A surface crowded with positive charge poses a particular problem for a binder. Carboxylates can pair with its arginines and lysines, but both partners must give up water to do so, and the hydrocarbon stems and aromatic rings between the charges need covering too. The site considered here, on a DUF4158 domain-containing protein from Actinomycetota, is such a surface, and the binder is a helical miniprotein of 94 residues. All structures and binding outcomes described below come from computation, not from measurement.

Target sequence: MIACWTLIEADWTLLGNKTGPRRLGFALSLKFFELEARFPRHAGEIPQAAVEYVASQVKADAGMLASYRFSGRTFEYHRAQIRRASGFRERPLCSTLAN

Starting binder sequence: SLSLKEKMDLVFKEFMEIDEAGEVSYESLEKLQKKYGFGKLFKKAGAKKDAEVAQGRNTMAVVNDMFDDYDELVEANPENAAAIEAKIMKELAN

Predicted complex (target, then binder):
């Protein structure tokens, strides 16, 4: 399960220069999308252990997630980036491992 | 003239186009905000840390803060959206 929340090189490229709550929220949305083939509707859909693990990888405080909304224009922008990237990628490592 | 909602919709649409074209930069985002009259808000938000590192990163954060602030305000008070928009437009005019 931890492997499915581990950021790989392509994920770091997508994260780019995002900072703070947007960096954490984007990373979580990206990995959630790879696992569930949909986006979270709120932070409660994401296991707290995954939040903490991803936060440690991006060097963010896990509490910052409370400042990230899974709605509005910023989230629409993040979803567009993730969808666009998924069209150009080979299968995610987690999906490959699950096969 | 355009309402605040119309301006925000156009700013977001143009932002998405700039991003899709790979043209995000300090200059492109600043010009976009100024085009729709948000330059004063950009200054009021204290974009003073522009000399530190990647200026595009700081400018992107300001633009995303603007989207977040507007969406949060309207979502929290949908029945008061017009009054909130009028207050924001008054602040932008100053």
């Amino acid at each position: 399960m931890i492997a499915c929340w581990t950021l790989i090189e392509a994920d770091w490229t997508l994260l780019g220069n995002k900072t703070g709550p947007r960096r954490l929220g984007f990373a979580l949305s990206l990995k959630f999308f790879e696992l569930e083939a949909r986006f979270p509707r709120h932070a409660g859909e994401i296991p707290q252990a995954a939040v903490e693990y991803v936060a440690s990888q991006v060097k963010a405080d896990a509490g910052m997630l409370a400042s990230y909304r899974f709605s509005g224009r910023t989230f629409e922008y993040h979803r567009a980036q993730i969808r666009r990237a998924s069209g150009f990628r080979e299968r995610p490592l987690c999906s490959t491992l699950a096969n | 003239s355009l309402s605040l909602k119309e301006k925000m919709d156009l700013v977001f649409k143009e932002f998405m186009e700039i991003d899709e074209a790979g043209e995000v930069s300090y200059e492109s985002l600043e010009k976009l905000q100024k085009k729709y009259g948000f330059g004063k808000l950009f200054k009021k938000a204290g974009a003073k840390k522009d000399a530190e590192v990647a200026q595009g990163r700081n400018t992107m954060a300001v633009v995303n803060d603007m989207f977040d602030d507007y969406d949060e305000l309207v979502e929290a008070n949908p029945e008061n959206a017009a009054a909130i928009e009028a207050k924001i437009m008054k602040e932008l005019a100053n």

The target presents Arg22, Arg73, Thr74, Glu76, Tyr77, His78, Gln81 and Arg84 on helices, and Asn17, Lys18, Arg69, Ser71 and Gly72 on loops. The starting binder meets it with helices 1 and 3. Each design is made from, and compared with, the best one so far, called the parent.

## Design 1: positions 16, 68 and 70

Replacing Met16 with Leu in helix 1, and Asp68 with Ala and Tyr70 with Phe in helix 3, makes the modelled interaction much weaker. In the parent, Met16 lies against the target's Tyr77 and Tyr70 against its Arg73, while Asp68 pairs with its Arg22 and hydrogen-bonds to Thr74. Alanine can make neither polar link, but the variant has no reliable placement, and no single replacement can be blamed.

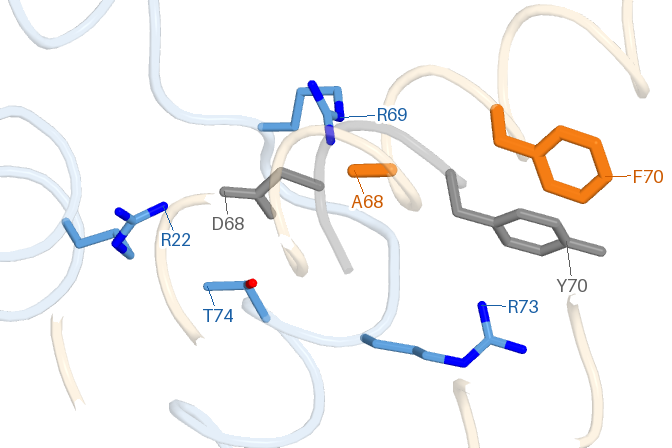
Asp68 to Ala and Tyr70 to Phe, overlaid on the parent's pose, with old side chains in gray, new ones in orange and the target's Arg22, Arg69, Arg73 and Thr74 in blue. Throughout, dashed lines are the polar contacts of just the one model drawn; the text counts only contacts that most of the models share.

## Design 2: positions 64, 72 and 75

Computed binding goes down sharply with Asn64 to Arg, Glu72 to Gln and Glu75 to Thr, all in helix 3. The old residues respectively rest on the target's Arg22, graze Arg69 and hydrogen-bond to Ser71. The variant's position is uncertain; adding a cation and removing acids plausibly suits this basic surface poorly.

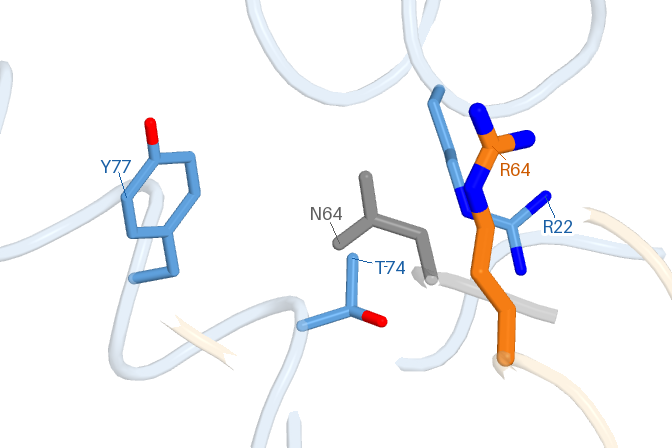
Asn64 to Arg, with the target's Arg22, Thr74 and Tyr77.

## Design 3: positions 57, 71 and 72

With Arg57 to Ser, Asp71 to Trp and Glu72 to Trp in helix 3, the modelled interface deteriorates. The parent's Arg57 lies on the target's Asn17 and Thr19, and its Asp71 sits against Gly72 and Arg73, holding the latter by both charge and backbone. Adjacent tryptophans may be hard to accommodate, though no dependable pose emerges to show this.

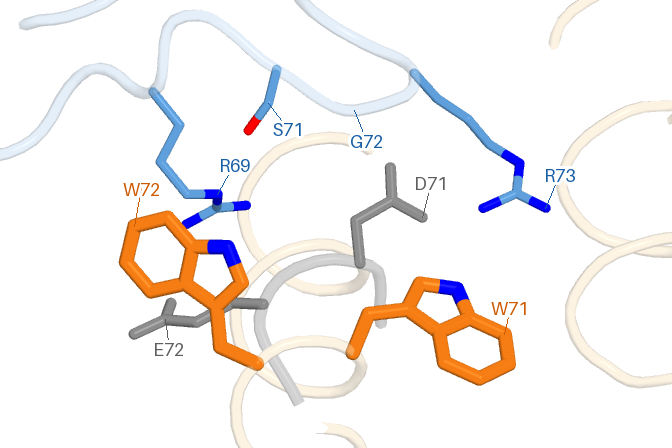
Asp71 to Trp and Glu72 to Trp, overlaid on the parent's pose, with the target's Arg69, Ser71, Gly72 and Arg73.

## Design 4: positions 57, 67 and 71

Arg57 to Thr, Phe67 to Glu and Asp71 to Val, again in helix 3, lower computed binding. Phe67 only brushes the target's Arg73 and Thr74 in the parent, and valine cannot reproduce the salt bridge from Asp71 to that arginine. With the variant's placement unresolved, the cause remains open.

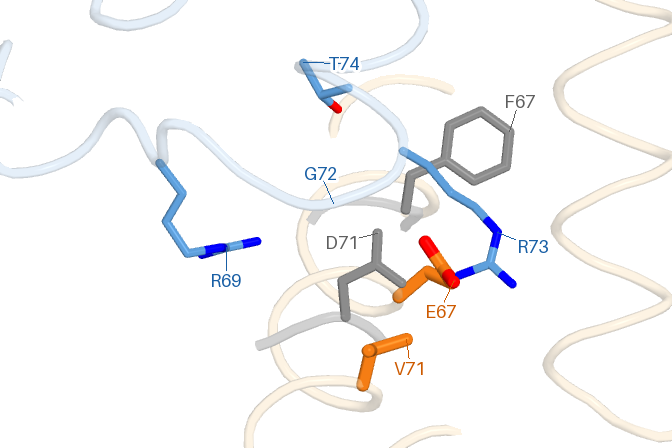
Asp71 to Val and Phe67 to Glu, overlaid on the parent's pose, with the target's Arg69, Gly72, Arg73 and Thr74.

## Design 5: positions 61, 64 and 71

Ala61 to Glu, Asn64 to Leu and Asp71 to Tyr, in helix 3, make the modelled interaction much stronger. The binder shifts on the target. Where Ala61 hardly reached the target's Arg22, Glu61 forms salt bridges with Lys18 and Arg22, hydrogen-bonds to His78 and lies against Tyr77. Leu64 leaves Arg22 for the target's Arg73 and Thr74, whose hydrocarbon portions offer a nonpolar seat.

Tyr71 keeps only a glancing contact with the target's Arg73, and the binder's Tyr70 leaves it, so the former grip there appears dispensable in this pose. All three replacements are carried forward, and they share the credit.

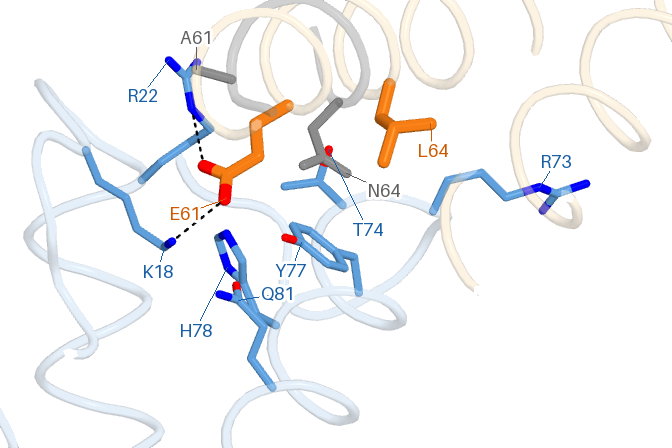
Ala61 to Glu and Asn64 to Leu, with the old binder overlaid on the new pose, beside the target's Lys18, Arg22, Arg73, Thr74, Tyr77 and His78.

## Design 6: position 20

Glu20 to Tyr, in helix 1, weakens the modelled interaction. The ring settles against the target's Arg84, which the glutamate scarcely touched, and helix 3 gains contacts with the target's Asn17, Arg22 and Arg69. These gains do not explain the decline; losing a negative charge near an arginine might.

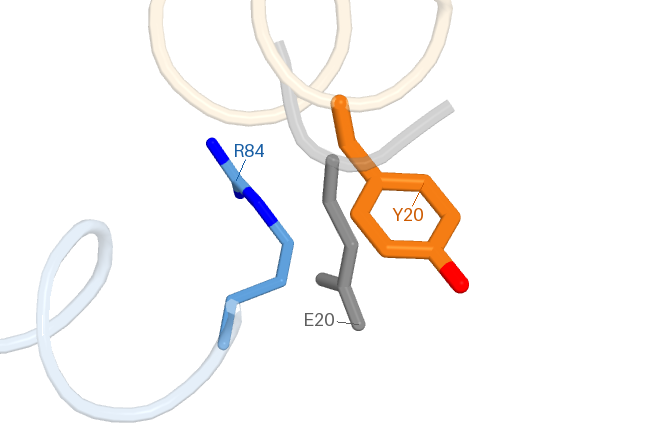
Glu20 to Tyr, with the target's Arg84.

## Design 7: position 58

Computed binding goes down when Asn58 in helix 3 becomes Val. The amide's hydrogen bond to the target's Arg22 gives way to simple packing on Asn17, and the binder's Asp19 loses its hold on the target's Tyr77. This polar edge of the site seems to prefer a side chain that can hydrogen-bond.

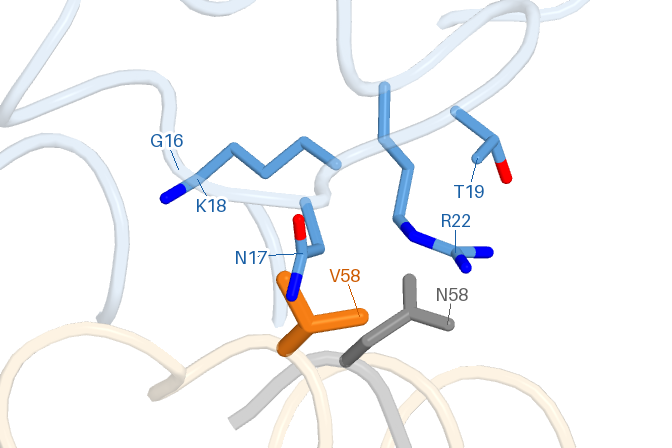
Asn58 to Val, with the target's Asn17, Lys18, Thr19 and Arg22.

## Design 8: positions 61 and 64

The modelled interface deteriorates markedly with Glu61 to Tyr and Leu64 to Ile in helix 3. Tyr61 still hydrogen-bonds to the target's His78 and packs widely, but cannot form salt bridges with Lys18 and Arg22. Ile64 retains the target's Arg73 and loses Thr74. Although the binder's Asp68 now pairs with Arg73, the result suggests that bulk is a poor substitute for charge at position 61.

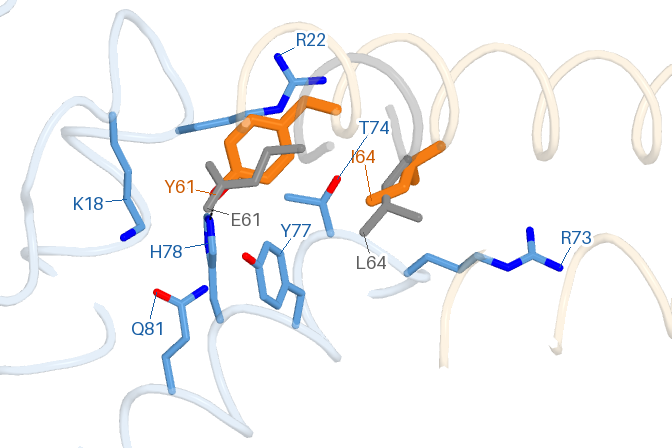
Glu61 to Tyr and Leu64 to Ile, with the target's Lys18, Arg22, Arg73, Thr74, Tyr77 and His78.

## Design 9: position 62

Computed binding goes up when Val62 in helix 3 becomes Asp. Valine makes only marginal contact with the target's Arg22, whereas aspartate forms a salt bridge, and the binder's Asn58 gains a backbone hydrogen bond to the same arginine. A guanidinium group can serve several acceptors, which probably explains the room for another acid beside Glu61. This design becomes the parent.

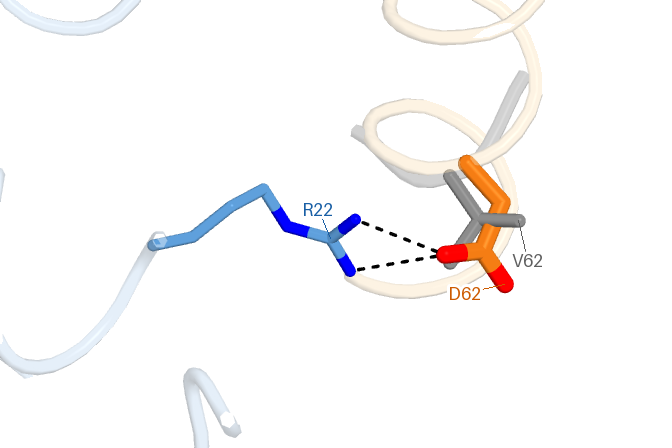
Val62 to Asp, with the target's Arg22.

## Design 10: position 61

Glu61 to Ala weakens the modelled interaction. Alanine still touches the target's Arg22, but the salt bridges to Lys18 and Arg22, the hydrogen bond to His78 and the packing on Tyr77 disappear, as does the backbone bond from the binder's Asn58. Made alone, this replacement isolates the glutamate's contribution.

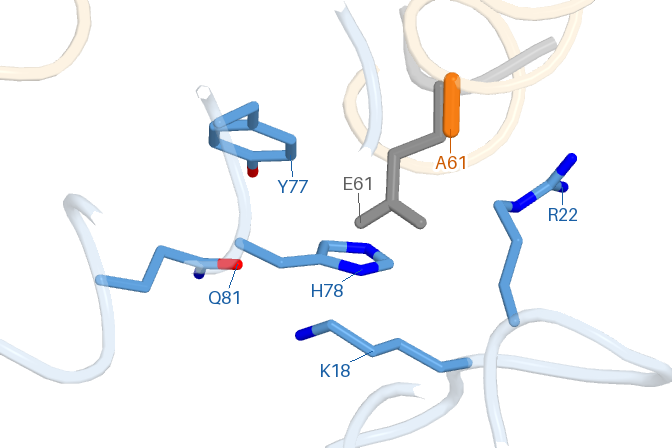
Glu61 to Ala, with the target's Lys18, Arg22, Tyr77 and His78.

## Design 11: positions 12, 19 and 57

Phe12 to Ala and Asp19 to Glu in helix 1, with Arg57 to Met in helix 3, reduce computed binding. Ala12 keeps the target's Arg73 but no longer covers Glu76. The longer Glu19 hydrogen-bonds to the target's Tyr77 and reaches Gln81, yet gives up the salt bridge to Arg84. Met57 cannot supply the arginine's hydrogen bond to Tyr77. Any of these losses could contribute.

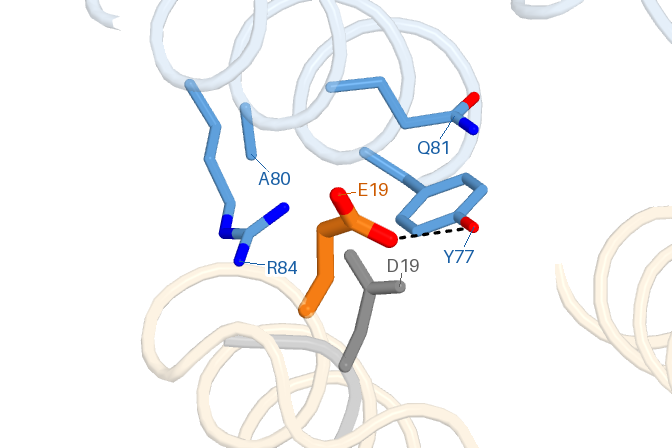
Asp19 to Glu, with the target's Tyr77, Gln81 and Arg84.

## Design 12: positions 12 and 61

When Phe12 to Val accompanies Glu61 to Ala, the modelled interaction gets far weaker. Ala61 again retains only the target's Arg22, while Val12 touches Arg73 but misses Glu76. The binder's Arg57 also loses its hydrogen bond to the target's Tyr77. The fall exceeds that of Glu61 to Ala alone, implying that the broad ring of Phe12 matters, at least in this background.

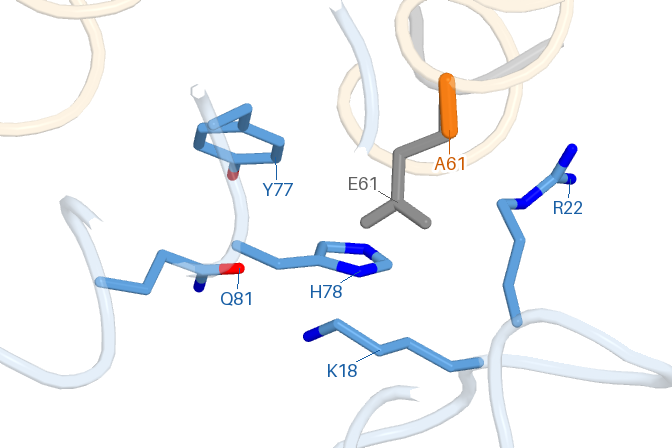
Glu61 to Ala, with the target's Lys18, Arg22, Tyr77 and His78.

## Design 13: positions 58, 61 and 71

Asn58 to Ser, Glu61 to Tyr and Tyr71 to Ser bring a large drop in computed binding. Neither serine holds a lasting contact, so the hydrogen bonds from Asn58 to the target's Asn17 and Arg22 vanish. Tyr61 merely skims the target's Tyr77 and Gln81. The binder's Leu64 and Asp65 also lose the target's Thr74 and Arg69 respectively, consistent with a general loosening of helix 3.

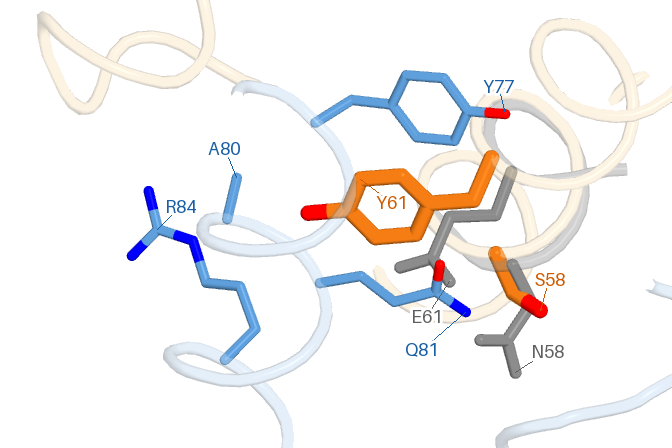
Glu61 to Tyr and Asn58 to Ser, with the old binder overlaid on the new pose, beside the target's Tyr77, Gln81 and Arg84.

## Design 14: positions 19 and 54

Asp19 to Asn in helix 1 and Ala54 to Lys in helix 3 make the modelled interface deteriorate greatly. The neutral amide loses the salt bridge to the target's Arg84 and most of the contact with Tyr77. Lys54, like alanine, only grazes the target's Asn17. Hydrogen bonds from the binder's Arg57, Asn58 and Asp68 also go. Both replacements make the binder more positive, a likely disadvantage here.

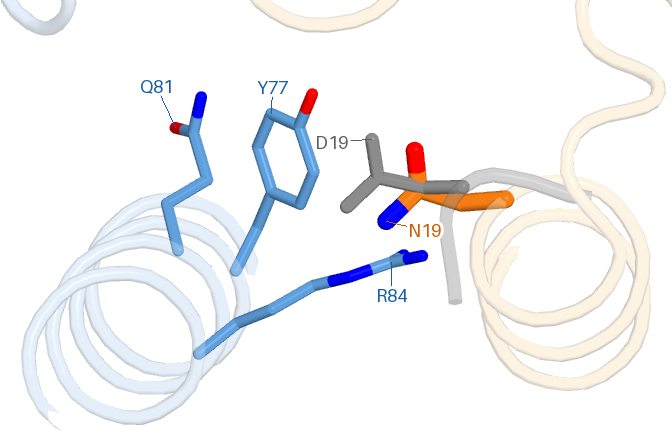
Asp19 to Asn, with the target's Tyr77, Gln81 and Arg84.

## Design 15: positions 61 and 62

The modelled interaction gets weaker with Glu61 to Ala and Asp62 to Ser. Both positions lose their salt bridges to the target's Arg22, and a new backbone hydrogen bond from Ala61 to the target's Thr74 apparently fails to compensate. The decline resembles that of Glu61 to Ala alone, so the serine's separate cost is unclear.

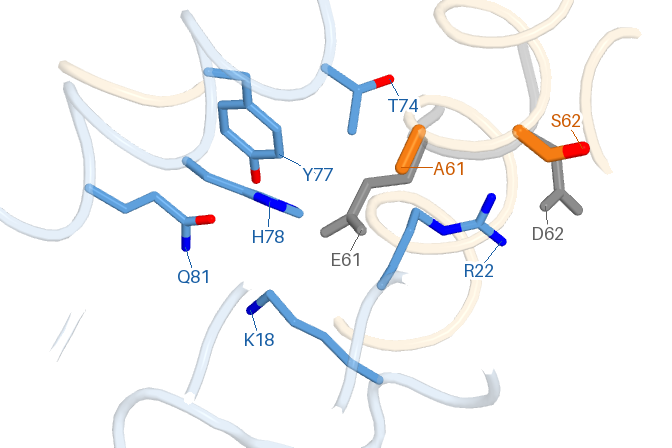
Glu61 to Ala and Asp62 to Ser, with the target's Lys18, Arg22, Thr74 and His78.

## Design 16: positions 16, 54 and 61

Met16 to Glu, Ala54 to Gln and Glu61 to Ile send computed binding steeply down. No trustworthy pose results. Judging from the parent, the design puts a charge where methionine covers the target's Tyr77, and a hydrocarbon where glutamate meets Lys18 and Arg22; either could be costly.

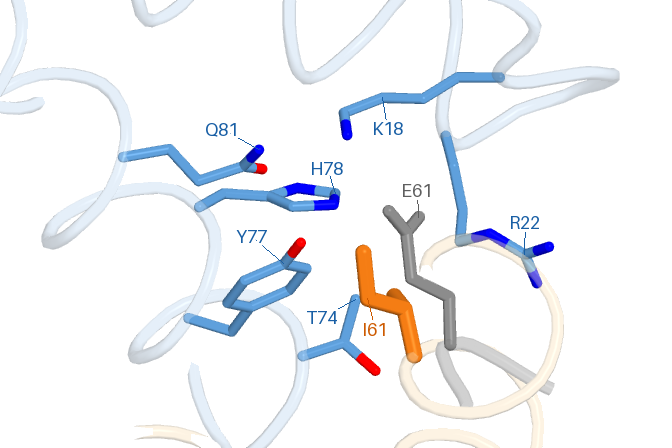
Glu61 to Ile, overlaid on the parent's pose, with the target's Lys18, Arg22, Tyr77 and His78.

## Design 17: position 67

Phe67 to Met, in helix 3, strengthens the modelled interaction. The phenylalanine has no persistent target contact in the parent, whereas methionine lies against the target's Arg73, perhaps because a flexible chain follows the arginine more easily. The binder's Met16 gains the target's Glu76 and Tyr71 hydrogen-bonds to Arg73, although Asp65 and Glu72 lose contacts with the target's Arg69. Met67 is carried forward.

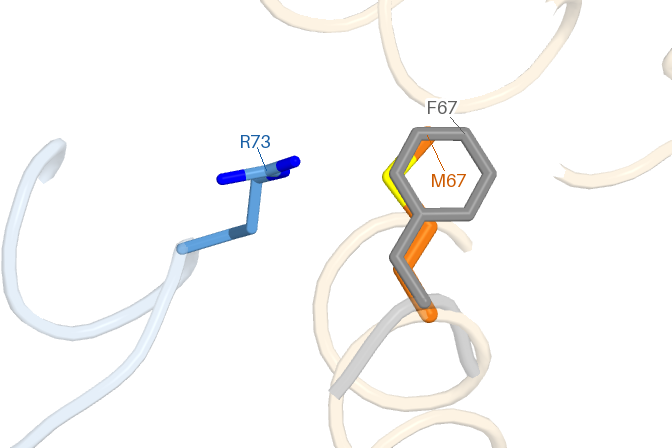
Phe67 to Met, with the target's Arg73.

## Design 18: positions 86 and 90

With Ala86 to Glu and Lys90 to Ala in helix 4, the modelled interface improves. Neither position holds a contact with the target before or after, and the hydrogen bond from the binder's Tyr71 to the target's Arg73 disappears, so contacts do not account for the gain. A more negative net charge or an effect on the fold is possible. Both replacements are kept.

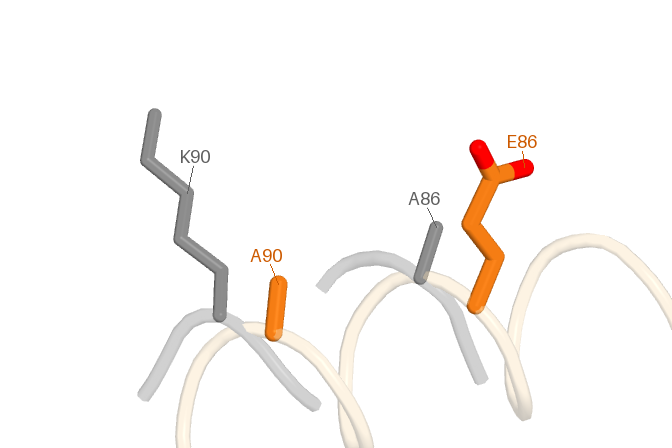
Ala86 to Glu and Lys90 to Ala, with no target residue near enough to be drawn.

## The resulting complex

Design 18 is the best overall, with a confidently modelled interface and far stronger predicted binding than the start. It carries Glu61, Asp62, Leu64, Met67, Tyr71, Glu86 and Ala90.

Final binder sequence: SLSLKEKMDLVFKEFMEIDEAGEVSYESLEKLQKKYGFGKLFKKAGAKKDAEVAQGRNTMEDVLDMMDDYYELVEANPENAAAIEEKIMAELAN

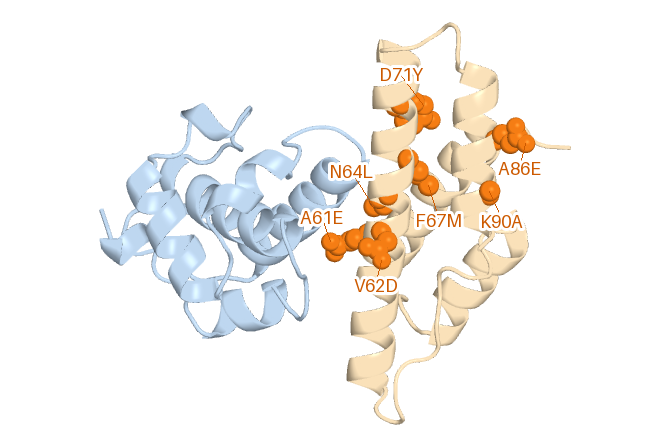
The final complex, with the target in pale blue, the binder in pale orange and side chains that differ from the start as orange spheres.

## What the target asks of a binder

The predictions favor acids on helix 3 facing the target's Lys18 and Arg22. Glu61 and Asp62 are each supported by a single replacement, as is the neighbouring hydrogen-bonding Asn58. In the final model, the binder's Asp65 also pairs with the target's Arg22, Asp69 and Glu72 pair with its Arg69, and Asp68 hydrogen-bonds to the backbone of its Arg73 and Thr74. On helix 1, Asp9 and Asp19 meet the target's Arg73 and Arg84.

Between these charges, the models favor nonpolar cover: the binder's Phe12, Leu64 and Met67 around the target's Arg73, and Phe15, Met16 and Leu64 against its Tyr77, to which the binder's Arg57 hydrogen-bonds. Of these, only Met67 is tested by itself.

The predictions weigh against an uncharged residue at binder position 61, valine at 58 and tyrosine at 20. Less certainly, because the replacements come in groups, they disfavor shrinking Phe12, altering Asp19 and adding positive charge.